# Mutating a nanobody against a Bacteroidota UPF0102 protein

The starting design is a 120-residue nanobody that sits with all three CDR loops against its target, the UPF0102 protein SAMN05216518_1239 from Bacteroidota. Every structure and binding effect described here is computed, and none has been measured.

Target sequence: MAEHNRIGNEGEDAAVDYLVRLGYDILHRNWRFGHYELDIVAYDPDDKKVAVIEVKTRSTIDFGNPEDAVTEGKIRRIVSATDAYINEYDVDEDVRFDVMSVVKSSDSGWKICHIKDAFFPPLWE

Starting design: QVQLQESGGGLVQAGGSLRLSCAASGSIGRIISYDWDRQAPGKQRELVATIDYDGNIMYADSVKGRFTISRDNAKNTVYLQMNSLKPEDTAVYYCNAEEFIAFFKFKEYWGQGTQVTVSS

Predicted structure:
């Protein structure tokens, strides 16, 4: 397995551990829809929402254009995959789209930031 | 743009204490975390402590129980209280802020650093 794939998997595991410690119920990991994948789908019992969470294991990027077509395309894919997820599992809860920034800080430590409501789908807001 | 200015470094004997400050100024947007990092000569920069916008705190294992990160949002200032200092804590300490720009887009800001030297 390539080194960057191993580090990415460890970062996602760290994100899951973080969410579990906060009381989230992990519903699915790496859920697939066509060519798209949802990293983590979890239930937030405090907000009573299903959180669709994208994990970024390296978060340092110098300033970029918010209207970047690549970013919009990723959002559309996540929203489409989430719609399929909602229909497959009959999700009645409100859905929230989050990002988790996960950076390895040492051999055994991780810097984790959970960014709730990272975006809103155009159809819902 | 965000500018970060560290202060409070200096020379201290082992077992002593120092308090570092990091003042943020400029056009402050959605800051998701403040970090203290350190770098000793010839070593890689390492994360020491982080505090996120929800107040969640993480420490490197090497400083747990000795260092405390805190934040004063009214002053846009982050602190690092360093107690029971050891010679191996000798390093340049940097303040870092991470700003959420857009989905999958982040920006980091770094201070110029403040020297902490712990003598035996």
């Amino acid at each position: 397995m390539a080194e960057h794939n191993r580090i990415g998997n460890e970062g996602e595991d760290a994100a899951v551990d973080y969410l579990v410690r906060l009381g989230y119920d992990i519903l699915h990991r790496n859920w697939r829809f066509g060519h798209y994948e949802l990293d983590i789908v979890a239930y937030d019992p405090d907000d009573k929402k299903v959180a669709v969470i994208e994990v970024k294991t390296r978060s340092t990027i110098d300033f970029g254009n918010p209207e970047d077509a690549v970013t919009e395309g990723k959002i559309r894919r996540i929203v489409s995959a989430t719609d399929a997820y909602i229909n497959e599992y009959d999700v009645d809860e409100d859905v929230r789209f989050d990002v988790m920034s996960v950076v390895k800080s040492s051999d055994s430590g991780w810097k984790i930031c959970h960014i709730k409501d990272a975006f809103f789908p155009p159809l819902w807001e | 743009q965000v500018q970060l200015q560290e202060s409070g470094g200096g020379l201290v004997q082992a077992g002593g204490s120092l308090r570092l400050s990091c003042a943020a100024s400029g056009s402050i947007g959605r800051i998701i975390s403040y970090d203290w990092d350190r770098q000793a000569p010839g070593k890689q920069r390492e994360l020491v402590a982080t505090i996120d916008y929800d107040g969640n705190i993480m420490y490197a294992d090497s400083v747990k129980g000795r260092f405390t990160i805190s934040r004063d949002n009214a002053k846009n200032t982050v602190y690092l209280q360093m107690n029971s200092l050891k010679p191996e804590d000798t390093a340049v300490y940097y303040c870092n802020a991470e700003e959420f720009i857009a989905f999958f887009k982040f920006k980091e800001y770094w201070g110029q650093g403040t020297q902490v030297t712990v003598s035996s």

Numbering runs sequentially along each chain, not by an antibody scheme. CDR1 and CDR2 lie along the target strand from W110 to I115, where binder residues S33, D35 and E98 (from CDR3) gather around target K111. CDR2 also reaches a helix at target Y18. In CDR3, F103 rests among mostly hydrophobic target residues, and K105 forms a salt bridge with target D68.

Each step mutates the best design so far, and every mutation is in the binder.

## Along the target strand and its neighbouring helix

Step 1 makes D52N in CDR2, where the aspartate only grazes target Y18, I112 and C113. What this variant does to predicted binding, relative to the starting design, is essentially nothing. N52 hydrogen-bonds to the backbone of target I112 and rests against C113, while binder F104 gains contact with target V99. An amide can donate a hydrogen bond where a carboxylate cannot, but the added contacts bring no clear advantage here, and the mutation is not kept.

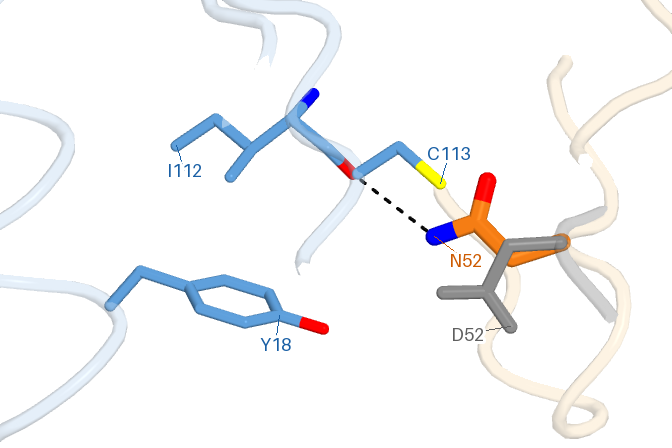
D52N near target Y18, I112 and C113, with the old side chain in gray, the new one in orange and the target's residues in blue. Here and below, any dashes link polar atoms that lie close in one sampled model; some don't hold up in repeat predictions, and the text doesn't count them.

Step 2 pairs R30K with I32H in CDR1. R30 hydrogen-bonds to the backbone of target K116, and I32 lies against target C113 and I115. The modelled interface after these mutations is plausibly less stable. The variant cannot be placed reliably, so its contacts are unknown. Lysine has less reach than arginine, and histidine brings polarity to a hydrophobic contact, so either could be responsible.

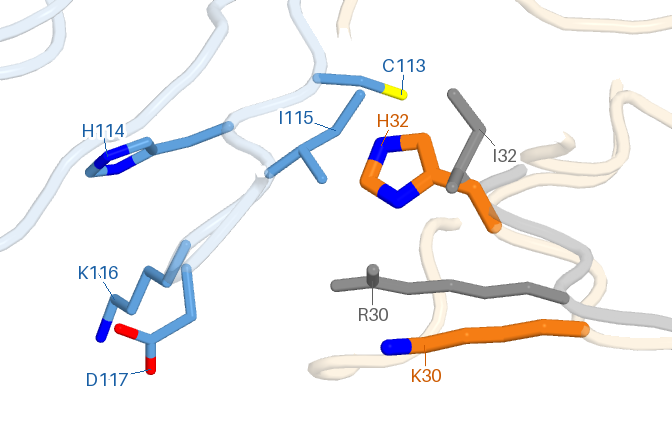
I32H and R30K, laid onto the earlier design's pose, beside target C113, I115 and K116.

Step 3 makes F106Y in CDR3, where the phenylalanine leans on target I115. At a quick pass, the mutation seems to hurt predicted binding. No dependable pose emerges to explain why. The only addition is a hydroxyl, which may lack room or a hydrogen-bonding partner.

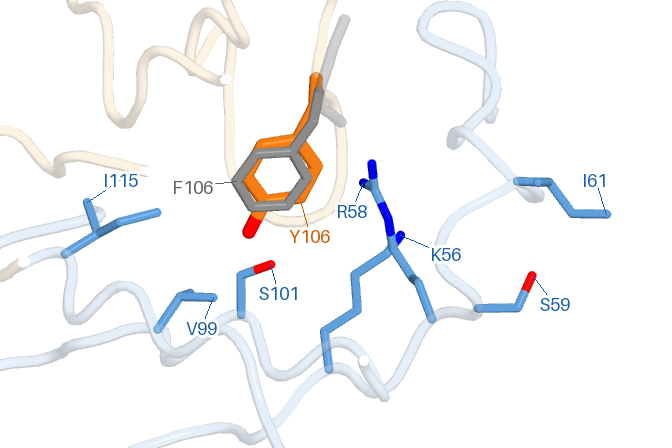
F106Y among target K56, R58, V99, S101 and I115.

Step 4 combines Y53N and N56V in CDR2. Y53 hydrogen-bonds to the backbone of target H114 and K116 and covers I115, while N56 hydrogen-bonds to target Y18. If this pair is tested, it is expected to come out behind the best design so far. Its placement is uncertain. Removing a ring and a polar contact together may cost more than the new side chains return in this version of the loop.

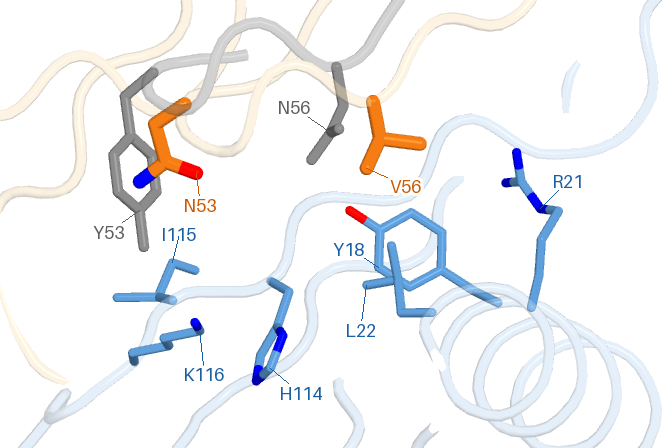
Y53N and N56V near target Y18, H114, I115 and K116.

## Contacts across the three loops

Step 5 brings together D35Q, F103W and F106Q. D35 forms a salt bridge with target K111, F103 nestles among target E54, I75, I78, V99, A118 and F119, and F106 touches target I115. The predicted outcome is a loss of binding. There is no trustworthy pose to inspect. A lost charge, an oversized ring and a polar group in place of a hydrophobic one are all possible causes, and this step cannot separate them.

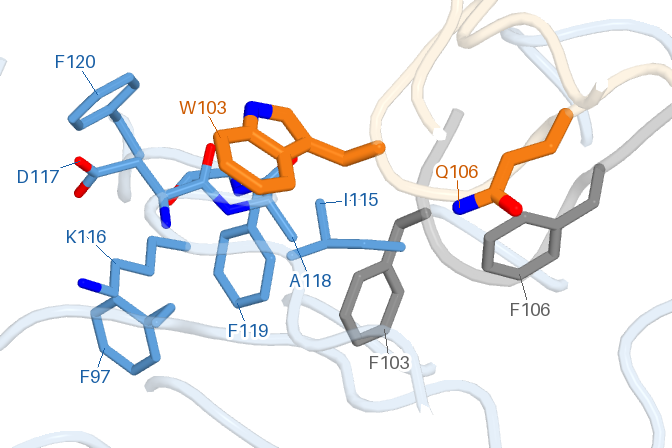
F103W and F106Q, laid onto the earlier design's pose, near target F97, I115, A118 and F119.

Step 6 makes R30K alone, changing the arginine that bonds to the backbone of target K116. What this variant does to predicted binding, relative to the best design so far, is reduce it. Its contacts are unresolved, but since lysine keeps the positive charge, arginine's length or its several hydrogen-bond donors probably matter. R30K could therefore account for step 2, leaving the effect of I32H unknown.

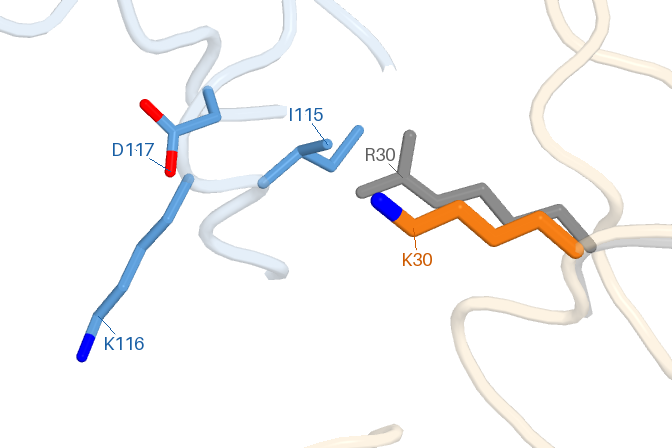
R30K beside target I115, K116 and D117.

Step 7 combines Y53N, N56I and E108N. Y53 holds the target stretch from H114 to K116, N56 bonds to target Y18, and E108 in CDR3 has no lasting contact with the target. The computed interface after these mutations is plausibly less stable. The variant settles into no clear position. As in step 4, replacing binder residues 53 and 56 may leave their old contacts uncompensated in this setting, though no single mutation can be blamed.

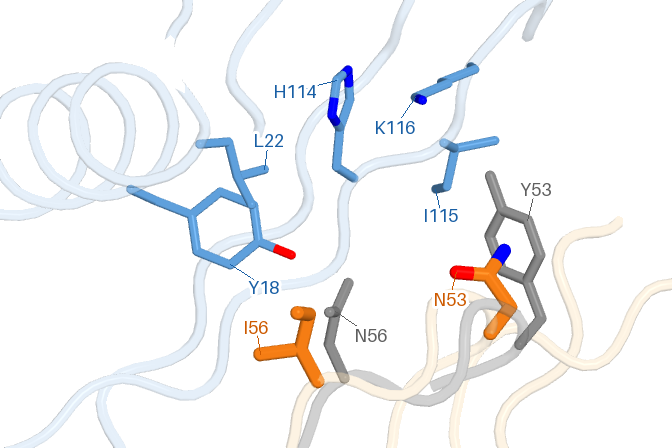
Y53N and N56I near target Y18, L22, H114 and K116.

## Around target K111

Step 8 makes S33Y in CDR1, where the serine hydrogen-bonds to target K111. On a quick reading of the prediction, it seems to hurt binding. No reliable structure shows the tyrosine's contacts. A large ring may crowd the site where binder D35 and E98 meet the same lysine.

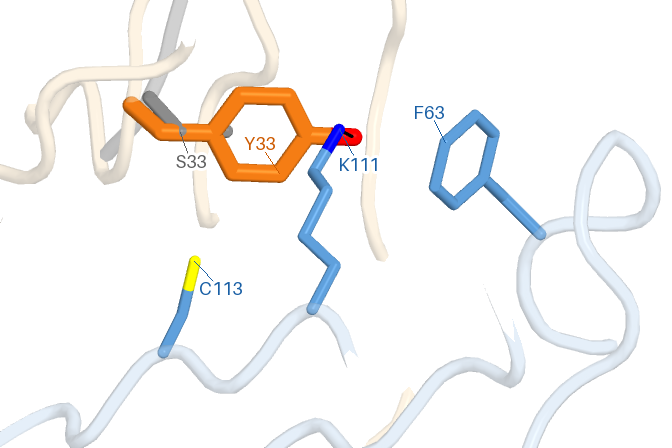
S33Y near target F63, K111 and C113.

Step 9 makes T50V in CDR2, at a threonine that just brushes target K111. If tested, it is expected to fall behind the best design so far. The variant's pose is uncertain, and so faint a contact does not explain the result. Valine is about the size of threonine, which suggests a role for the hydroxyl. The starting design remains the best so far.

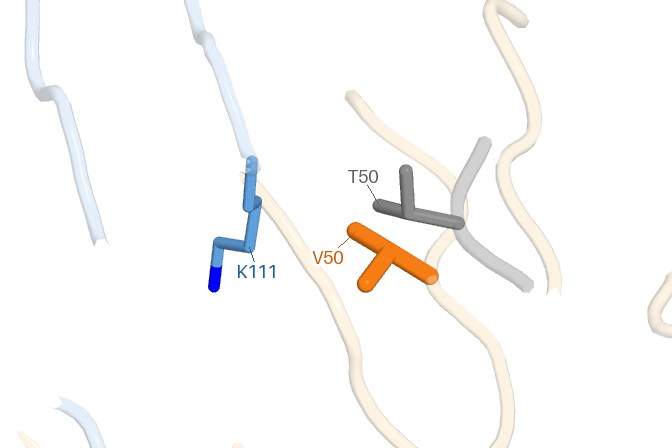
T50V beside target K111.

## The target strand and the surface under CDR3

Step 10 pairs M58Q in CDR2 with F104L in CDR3. M58 lies against target W110 and K111, and F104 against target K56 and K74. The predicted outcome is a gain in binding, and both mutations are carried forward. Q58 hydrogen-bonds to the backbone of target I112, while L104 keeps the contacts with K56 and K74. An amide may suit the strand's available backbone, and leucine may fit more easily against the lysines' hydrocarbon stems. Neither mutation can be credited alone.

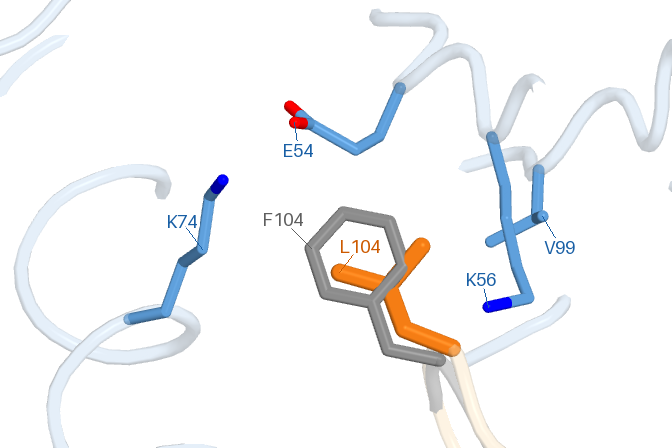
F104L among target E54, K56, K74 and V99.

Step 11 combines S33N with the reversal L104F. S33 bonds to target K111, and L104 touches target K56 and K74. What this variant does to predicted binding, relative to the best design so far, is reduce it sharply. No convincing pose is found. Together with S33Y, this suggests that binder position 33 has little spare room, although restoring the phenylalanine may also contribute.

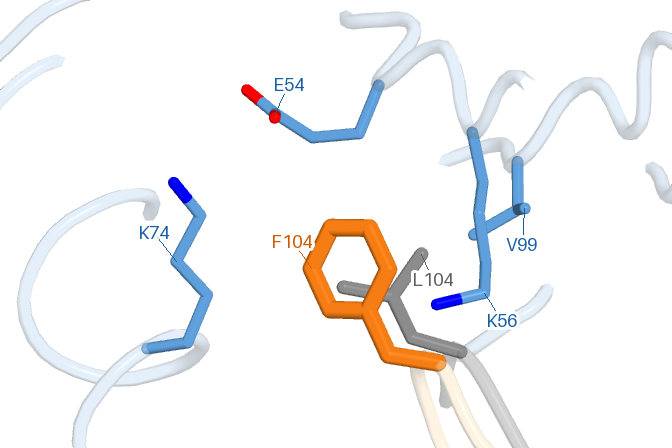
L104F among target E54, K56, K74 and V99.

Step 12 makes N96Q at the base of CDR3, where the asparagine is only just within reach of target K111. The modelled interface afterwards is plausibly as stable as before. Q96 makes the same glancing contact, so the longer amide appears to add nothing. The design keeps N96.

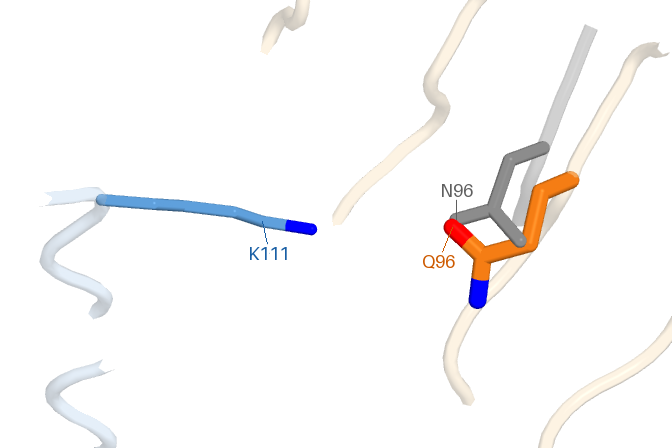
N96Q beside target K111.

Step 13 makes E98W, F100M and F103L in CDR3. E98 forms a salt bridge with target K111, and F100 covers target I115 and A118. F103 now sits among target E54, T71, K74, I75, I78, V99 and F119. At a quick pass, the trio seems to hurt predicted binding, and it is dropped. The new contacts cannot be assigned. Losing a charge pair could matter, as could exchanging two broad rings for side chains that cover less hydrophobic surface.

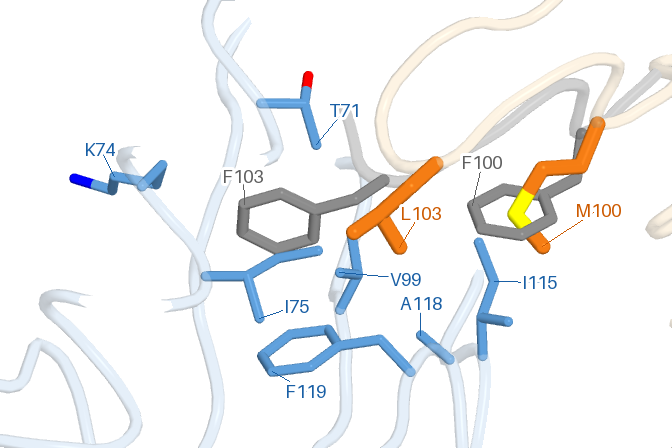
F103L and F100M near target I75, V99, I115, A118 and F119.

## CDR2 and target Y18

Step 14 combines D52N, Y53N and N56I. D52 skims target Y18, I112 and C113. Y53 bonds to the backbone of target H114 and K116 and lies against H114 and I115, while N56 bonds to target Y18. If this variant is tested, it is expected to come out far ahead of the best design so far. All three mutations are kept.

N52 now hydrogen-bonds to target Y18 and the backbone of I112, N53 bonds to the backbone of target H114, and I56 presses against target Y18. Nearby, binder D54 gains a hydrogen bond to that tyrosine, and binder Q58 shifts its bond from the backbone of target I112 to that of W110. Binder F106 loses contact with target I115.

The likely lesson is that these residues cooperate. D52N is neutral alone, and Y53N and N56I belong to the losing variant of step 7. Here N52 may take over the polar contact with the tyrosine, freeing position 56 to be hydrophobic. This remains an inference, because the two variants also differ at binder positions 58, 104 and 108.

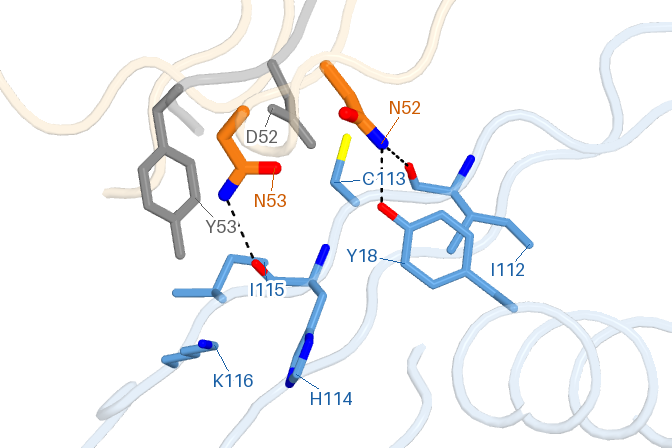
Y53N and D52N near target Y18, I112, H114 and K116.

## CDR3 and the loop around target I61

Step 15 makes E108N, at a glutamate that now rests against target F63. The predicted outcome is a gain in binding, and the mutation is kept. N108 touches target I61, binder K105 gains contact with target N65, and binder F106 makes a backbone hydrogen bond to that same residue. Binder E98 gives up its salt bridge with target K111 and pairs with target R58. A shorter, neutral side chain may let CDR3 settle closer to this loop. The same mutation does not rescue step 7, where its companions or the different background may mask any benefit.

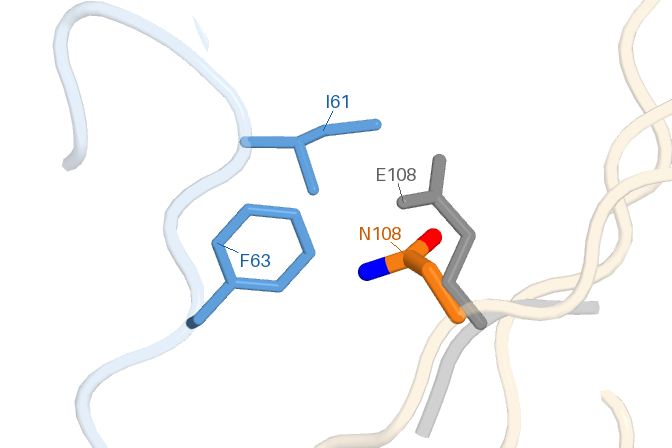
E108N beside target I61 and F63.

## The whole interface

The best design overall carries D52N, Y53N, N56I, M58Q, F104L and E108N. Its predicted binding is far better than that of the starting design, and its interface is modelled with confidence.

Final design: QVQLQESGGGLVQAGGSLRLSCAASGSIGRIISYDWDRQAPGKQRELVATINNDGIIQYADSVKGRFTISRDNAKNTVYLQMNSLKPEDTAVYYCNAEEFIAFLKFKNYWGQGTQVTVSS

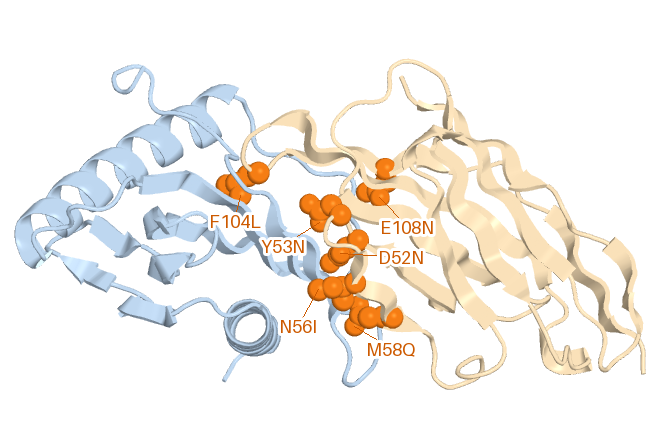
The final complex, with the target in pale blue, the binder in pale orange and the side chains that differ from the start as orange spheres.

## What this target wants from a binder

The predictions favor amides at binder positions 52, 53 and 58, which hydrogen-bond along the backbone of the target strand at I112, H114 and W110. In that company they favor isoleucine at 56, lying against target Y18 while binder N52 and D54 hydrogen-bond to it. In CDR1, they favor keeping arginine at 30 for the backbone of target K116 and D117, hydrophobic I32 against the strand, and small S33 with acidic D35 at target K111.

In CDR3, the favored design keeps aromatic F100 and F103 on the target's hydrophobic surface, with leucine at 104, phenylalanine at 106 and a short, neutral amide at 108. Binder E98 and K105 supply the opposite charges for target R58 and D68.

The predictions argue against lysine at binder position 30, tyrosine at 33 or 106, and valine at 50. They also disfavor the combinations that strip the acid from 35 or 98 while replacing CDR3 rings. Mutations at 53 and 56 come out ahead only in the design that also has N52, Q58 and L104, so CDR2 is best treated as a unit.